Student: An aspartate juts from a loop on the target, ribosome-binding factor A from the Parcubacteria group. How does this nanobody meet it?

Target: MDEKRIQRIQNTIQNELGRIIQEEFDIPPKTLISITKVEISPDKQNANIYVSIFPDEKRDHTIDLLKKGAGYLKSFLEKRIRMHPIPKLHFTYDKTIAQTSRVYALMKHRDTKKSNA

Starting nanobody: QVQLQESGGGLVQAGGSLRLSCAASGSTSSIHTMGWYRQAPGKEREFVAGITRYGSTNYADSVKGRFTISRDNDTVYLQMNSLKPEDTAVYYCAATESVLKDGLENPDYWGQGTQVTVSS

Folding the sequences together gives this model.
């Protein structure tokens, strides 16, 4: 499978799975979920699904739900993509986005303290 | 690994009210959605109501406005008001690990059922 085809498959999974999550997944209250990257394993049996989750305190719970729901989410993906086999979904938190979110939270905290002091 | 136990069934006159309860035990941290199905004699089991961990509710059209589902942790309740003879059925508690909004389409776990009889 050439590099262009692999990238197209990864983009397709990212787009379709993102829509499935927004439409079908019971997202925890006040929680934002985005798929940031999809990596298919060399044997094409597994896909790493990198997600960003905001706010940070919702992260661990939401990741656990996504992991528990991976089979159901895969079933919807199978209905939308004519690819066989659909790889197993492995949800992983995107640490790069977590660092950015921490900086943003610090900036908001400082603004709140200035306003209230 | 999850057990569901219904209670609160019984005989009630038409127009009356009844409240069903279902308690989940075992590996309950995996449960996302709980709810109720019912089966009248000679009919297929049908969905009644469901409620997710985050409180999203879904109702069959035949019970909207009369039945209210609610949830307290691993216990789900079905308040049935304005009962009709056609509500007579065995009511089954159901649960799923599915994290989908309408996840009770294919429940993972079932209770034993509780009889509700609505007399004319």
């Amino acid at each position: 499978m050439d590099e262009k085809r692999i990238q197209r498959i990864q983009n397709t999974i990212q787009n379709e799975l993102g829509r499935i999550i927004q439409e079908e997944f019971d997202i925890p209250p006040k929680t934002l979920i985005s798929i940031t990257k999809v990596e298919i394993s060399p044997d094409k049996q597994n896909a790493n699904i990198y997600v960003s989750i905001f706010p940070d305190e919702k992260r661990d719970h939401t990741i656990d739900l996504l992991k528990k729901g991976a089979g159901y989410l895969k079933s919807f993906l199978e209905k939308r993509i004519r690819m066989h086999p659909i790889p197993k979904l492995h949800f992983t938190y995107d640490k790069t986005i977590a660092q950015t979110s921490r900086v943003y939270a610090l900036m908001k905290h400082r603004d709140t303290k200035k306003s209230n002091a | 690994q999850v057990q569901l136990q219904e209670s609160g069934g019984g005989l009630v006159q038409a127009g009356g009210s009844l409240r069903l309860s279902c308690a989940a035990s075992g590996s309950t941290s995996s449960i996302h959605t709980m709810g109720w199905y019912r089966q009248a004699p000679g009919k297929e089991r049908e969905f009644v109501a469901g409620i997710t961990r985050y409180g999203s509710t879904n109702y069959a059209d035949s019970v909207k406005g009369r039945f209210t589902i609610s949830r307290d942790n691993d216990t789900v309740y079905l308040q049935m008001n304005s009962l009709k003879p056609e509500d007579t059925a065995v009511y089954y508690c159901a649960a799923t690990e599915s994290v989908l909004k309408d996840g009770l389409e294919n429940p993972d776990y079932w209770g034993q059922g509780t009889q509700v009889t609505v007399s004319s």

Tutor: Numbering sequentially along each chain, that is the target's Asp26. The binder's His32 and Thr52 hydrogen-bond to it, while CDR3 runs alongside and reaches the target's helical Tyr72 and Phe76. These structures and binding effects, however believable, are computed rather than measured.

Student: Take proline in place of Arg53 and valine in place of Tyr54, in the binder's CDR2. Arg53 has no steady contact; Tyr54 covers the target's Asp26 to Pro29 and Leu65, and hydrogen-bonds to its His61.

Tutor: Computed binding goes down, with no reliable pose. Valine may cover too little, or proline may distort CDR2.

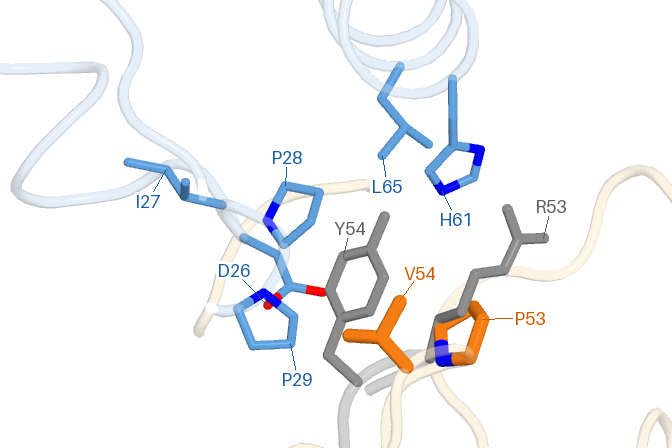
Proline in place of Arg53 and valine in place of Tyr54 near target Asp26 to Pro29, with old side chains gray, new ones orange and target residues blue. These views use one predicted model apiece and draw its polar contacts as dashes; some don't hold up in repeat predictions, and the text doesn't count them.

Student: What about tryptophan in place of CDR3's Lys101, which pairs backbones with the target's Glu24 and rests against its Phe25 and Asp26?

Tutor: That is predicted to destabilize the complex. Its placement is uncertain, but the bulky ring may fit poorly along this loop.

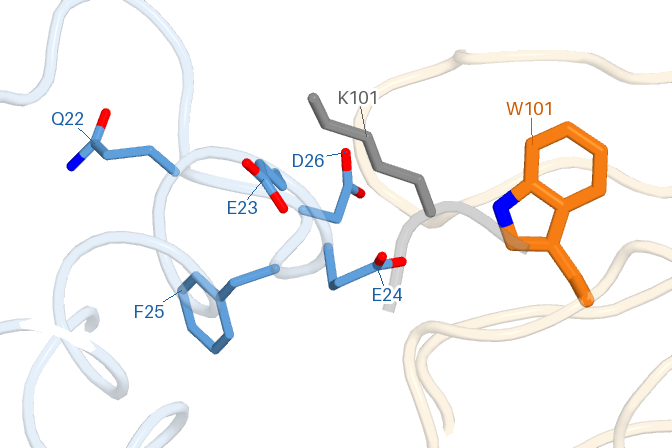
Tryptophan in place of Lys101, overlaid on the earlier pose beside target Gln22 to Asp26.

Student: Next, lysine in place of CDR1's His32, which bonds to the target's Asp26, and tyrosine in place of Asp102, near the target's like-charged Glu24?

Tutor: Computed binding goes down, and no clear arrangement emerges. Lysine may miss histidine's hydrogen-bond geometry, though either change could be responsible.

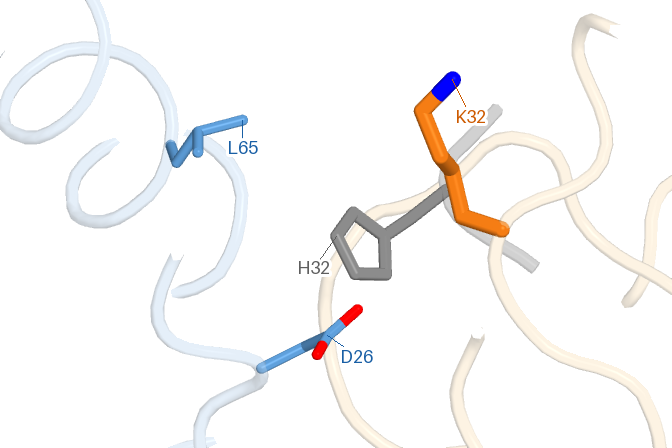
Lysine in place of His32, near target Asp26 and Leu65.

Student: And asparagine in place of that His32, with glutamate in place of Asp108, which hydrogen-bonds to the target's Tyr72?

Tutor: The pair is predicted to destabilize the complex, leaving the pose unresolved. Both remain polar, but their altered reach may not suit those bonds.

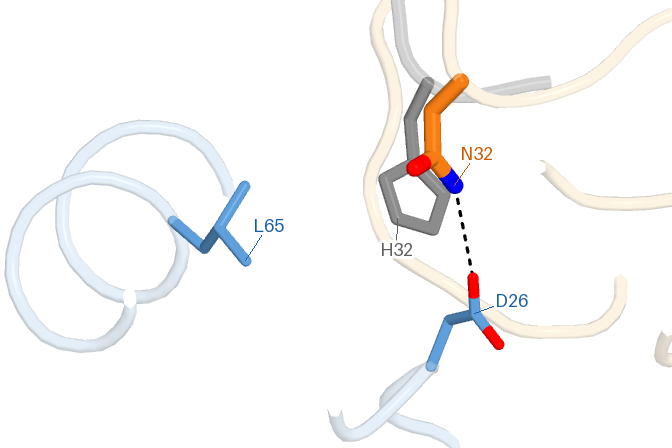
Asparagine in place of His32, beside target Asp26 and Leu65.

Student: Suppose we take only arginine in place of Asp102, the neighbor of the target's Glu24?

Tutor: Computed binding goes up, making this the running best. Arginine only grazes Glu24, and the binder's Asp108 loses its bond to the target's Tyr72, so relief of charge repulsion is the likely benefit.

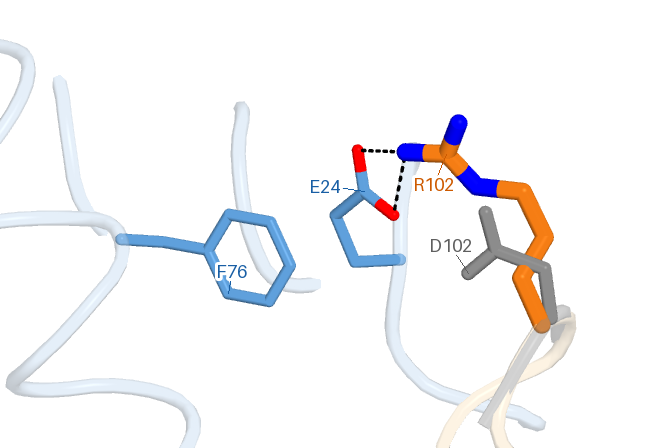
Arginine in place of Asp102, near target Glu24 and Phe76.

Student: Now glycine in place of that Arg102, and arginine in place of Lys101, which lies along the target's Glu24 to Asp26 and also bonds to its Gln22 backbone?

Tutor: Down goes computed binding, without a trustworthy pose. The pair removes a positive charge near the target's acidic loop, which may matter.

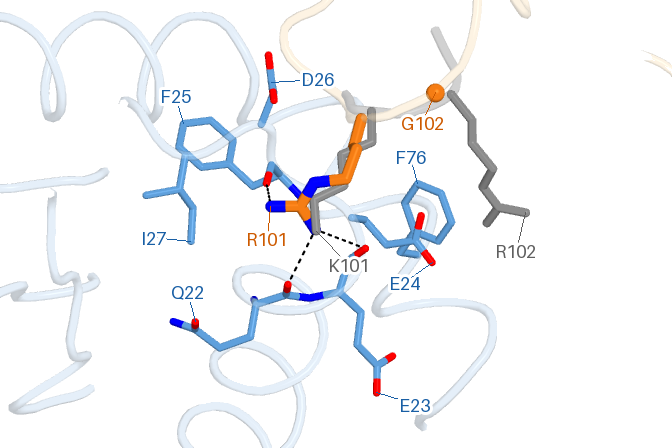
Arginine in place of Lys101 and glycine in place of Arg102, near target Gln22 to Ile27 and Phe76.

Student: How about phenylalanine in place of Tyr54, the partner of the target's His61, with tryptophan in place of Lys101 along the acidic loop?

Tutor: This variant is predicted to destabilize the complex greatly, and it finds no settled position. Tryptophan is suspect from its earlier showing, but phenylalanine's share is unknown.

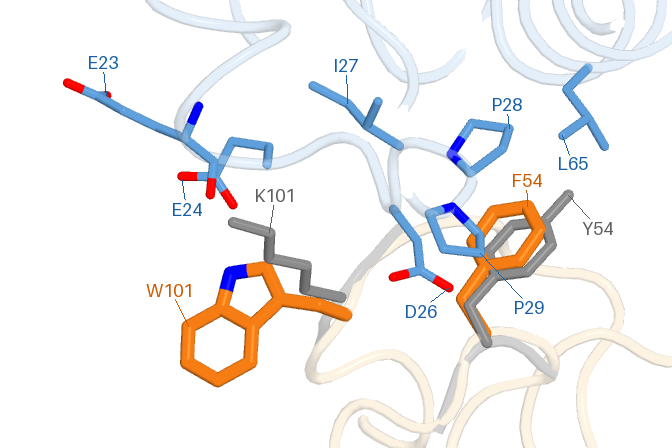
Phenylalanine in place of Tyr54 and tryptophan in place of Lys101, overlaid on the earlier pose near target Glu24, Asp26 and Pro28.

Student: The binder's Val99 touches the target's Phe25 and pairs backbones with its Asp26. What does tyrosine in place of Val99 do?

Tutor: Computed binding goes down. With no dependable pose, I can only suggest that a broad, rigid ring crowds this spot.

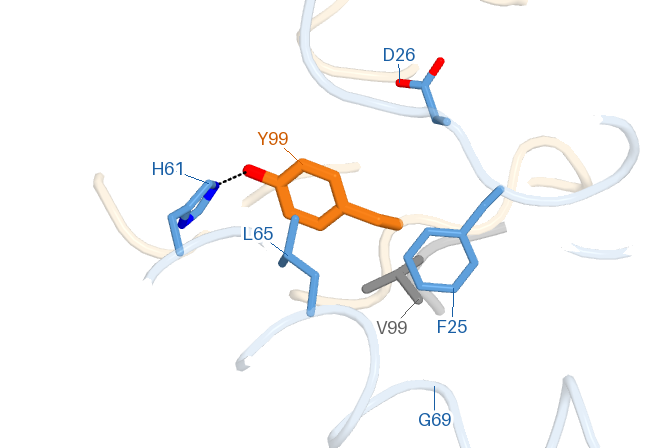
Tyrosine in place of Val99, near target Phe25, Asp26 and Leu65.

Student: And histidine in place of that Val99, with lysine in place of Thr52, which hydrogen-bonds to the target's Asp26?

Tutor: Computed binding goes down sharply, and the docking is uncertain. A long lysine may not fit threonine's niche, and a polar ring may sit badly against the target's Phe25.

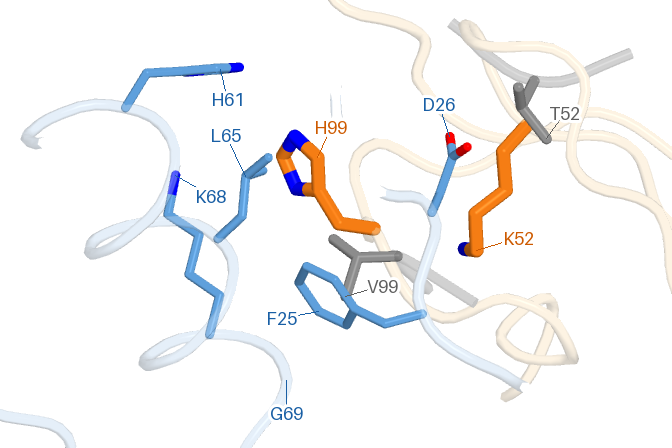
Lysine in place of Thr52 and histidine in place of Val99, near target Phe25, Asp26 and Leu65.

Student: Consider methionine in place of Val99, by the target's Phe25, and arginine in place of Ser56, which just brushes its Asp26.

Tutor: Together they are predicted to stabilize the complex, and both carry forward. Arginine forms a salt bridge with the target's Asp26 and bonds to its Ile27 backbone. Methionine keeps valine's contacts and reaches the target's Leu65 and Lys68. Either the charge pairing or the added packing could explain the gain.

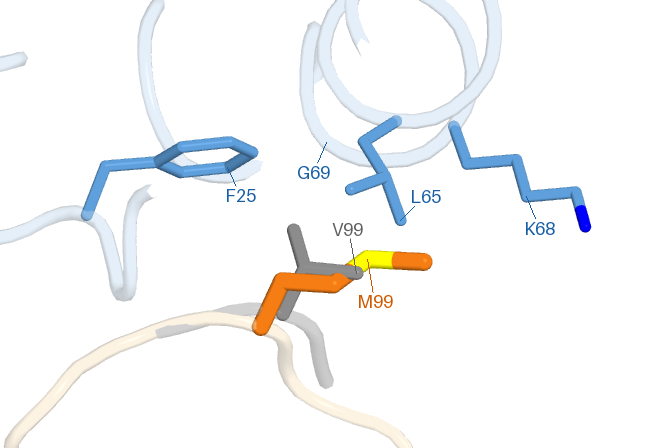
Methionine in place of Val99, near target Phe25, Leu65 and Lys68.

Student: Then proline in place of that Met99, and phenylalanine in place of Tyr54, which still covers the target's loop and bonds to its His61?

Tutor: Computed binding goes up, so the running best takes both. Phenylalanine gives up the His61 bond but meets the target's Leu65. Proline trades Leu65 for the target's Gly69 and Tyr72 and keeps the backbone bond to Asp26, while the binder's Leu100 slips off the target's Phe25. Proline may also stiffen CDR3 usefully, though neither change is isolated.

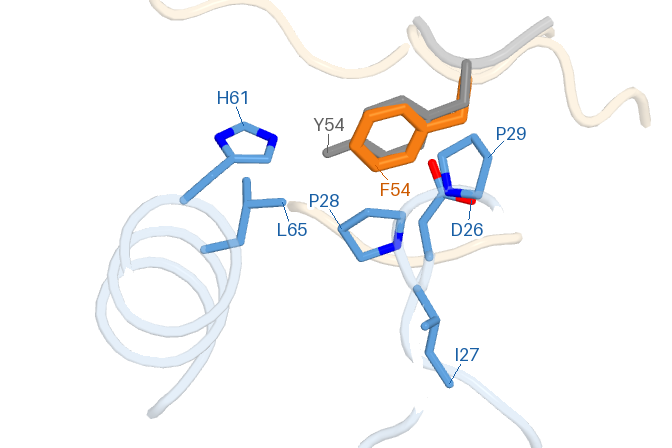
Phenylalanine in place of Tyr54, near target Asp26 to Pro29, His61 and Leu65.

Student: What of glycine in place of Leu100, which leans on the target's Tyr72 and Phe76?

Tutor: The change is predicted to destabilize the complex. Glycine hardly reaches the target, and the binder's Ser98 and Lys101 shed contacts too. In this setting, the lost packing apparently goes uncompensated.

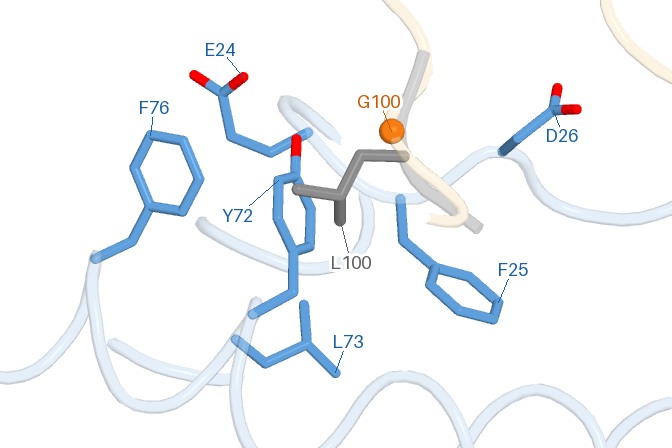
Glycine in place of Leu100, near target Glu24, Asp26, Tyr72 and Phe76.

Student: Aspartate in place of Glu97, which makes no lasting target contact?

Tutor: Computed binding is essentially unchanged, and the running best stands. Aspartate also stays clear of the target, which probably explains the indifference.

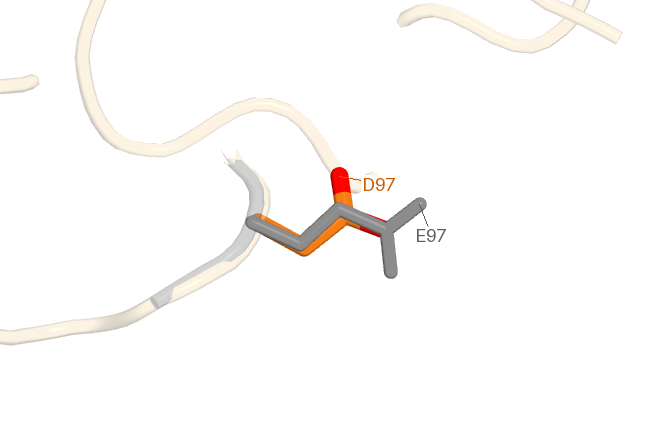
Aspartate in place of Glu97, with no target residue close enough to draw.

Student: Take leucine in place of Phe54, which spans the target's Asp26 to Pro29 and Leu65, and asparagine in place of Ser98, against its Tyr72.

Tutor: Computed binding goes down. Asparagine still meets Tyr72, and the binder's Leu100 picks up the target's Phe25 and Leu73, but the new leucine retains only Asp26 and Pro28. Reduced coverage is the likelier cause.

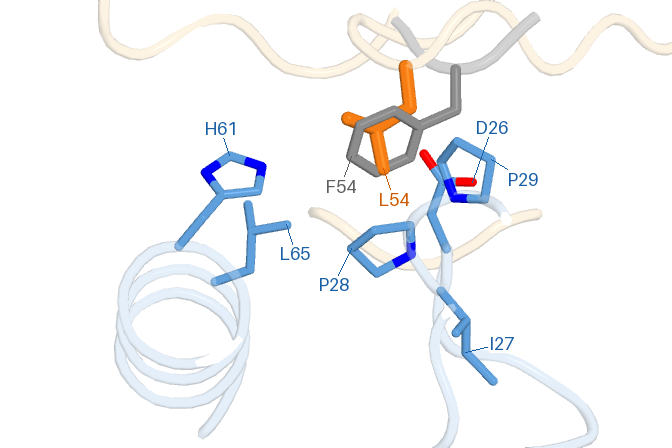
Leucine in place of Phe54, near target Asp26 to Pro29 and Leu65.

Student: In this background, what about tryptophan in place of Lys101, touching the target's Gln22 to Asp26, plus alanine in place of Asp108, which skims its Tyr72?

Tutor: They are predicted to destabilize the complex. Tryptophan keeps the backbone pairing with the target's Glu24 and bonds to its Glu23 backbone, but loses Gln22 and Phe25. Alanine makes no steady contact. Tryptophan again looks ill-suited, although it is not alone here.

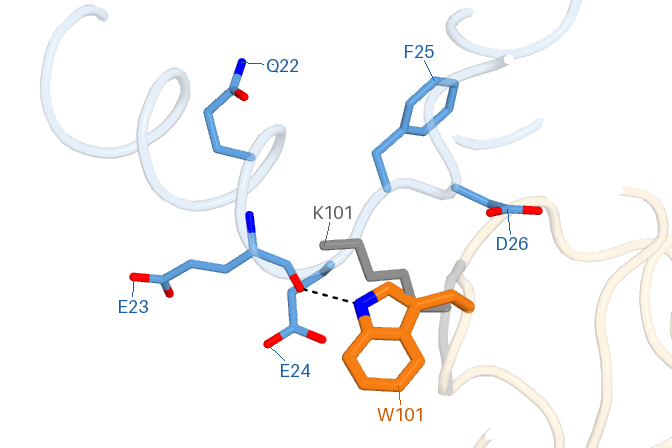
Tryptophan in place of Lys101, beside target Gln22 to Asp26.

Student: And glycine in place of Leu100, against the target's Tyr72 and Phe76, with leucine in place of Lys101, along its acidic loop?

Tutor: Computed binding goes up, and this becomes the running best. Both new residues scarcely touch the target, yet the binder's Arg53 and Phe54 gain backbone hydrogen bonds to Asp26, and its Arg102 settles against the target's Phe76. Since glycine alone did worse, the leucine makes the difference in this pairing, perhaps by letting the loops reseat.

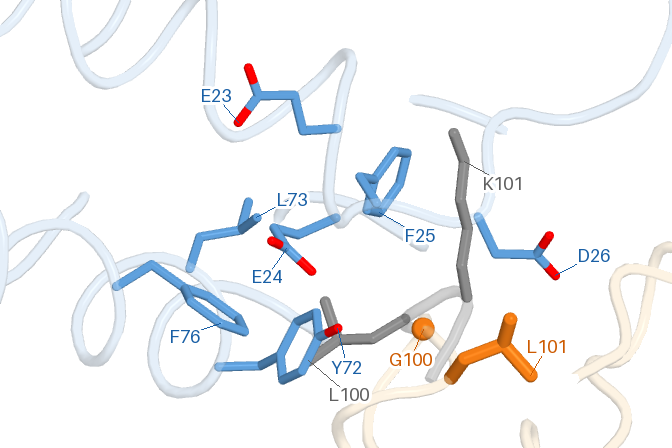
Glycine in place of Leu100 and leucine in place of Lys101, near target Glu23 to Asp26, Tyr72 and Phe76.

Student: What about tyrosine in place of Phe54, over the target's loop and Leu65, with glycine in place of Arg102? That arginine now forms a salt bridge with the target's Glu24 and touches Phe76, but sits near its positive Lys79.

Tutor: Computed binding holds about level, so neither is kept. Tyrosine regains the target's His61 but leaves Leu65, which the binder's His32 and Pro99 now touch. Glycine loses arginine's contacts and makes a backbone bond to the target's Tyr72. Gains and losses may cancel.

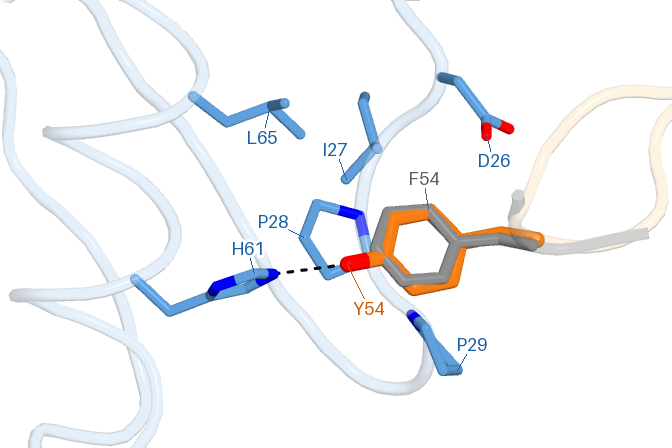
Tyrosine in place of Phe54, near target Asp26 to Pro29, His61 and Leu65.

Student: Which design comes out best overall?

Tutor: The one that gains Phe54, Arg56, Pro99, Gly100, Leu101 and Arg102. Its computed binding is far above the starting design's, with a confidently modelled interface.

Final nanobody: QVQLQESGGGLVQAGGSLRLSCAASGSTSSIHTMGWYRQAPGKEREFVAGITRFGRTNYADSVKGRFTISRDNDTVYLQMNSLKPEDTAVYYCAATESPGLRGLENPDYWGQGTQVTVSS

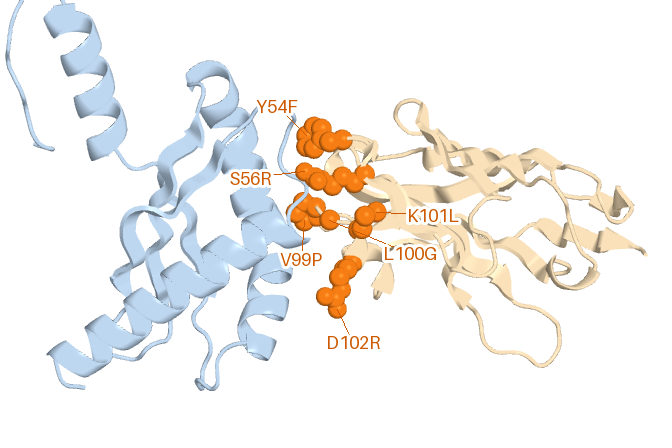
The whole final complex, with the target pale blue, the binder pale orange and side chains that differ from the start as orange spheres.

Student: So what does this target want from a binder?

Tutor: The predictions favor surrounding its Asp26 with hydrogen bonds from the binder's His32, Thr52 and backbone at 53, 54 and 99, plus a salt bridge from Arg56. They favor an aromatic ring at binder position 54 over the target's loop, a nonpolar residue such as proline at 99 against its Phe25 and Tyr72, and arginine at 102 near its Glu24, though glycine there holds level alongside Tyr54.

They disfavor aspartate at 102, tyrosine at 99, tryptophan at 101, and glycine at 100 while Lys101 remains. Replacing His32 or Thr52, or putting a smaller aliphatic residue at 54, also looks unfavorable, though those changes only appear in combination with others.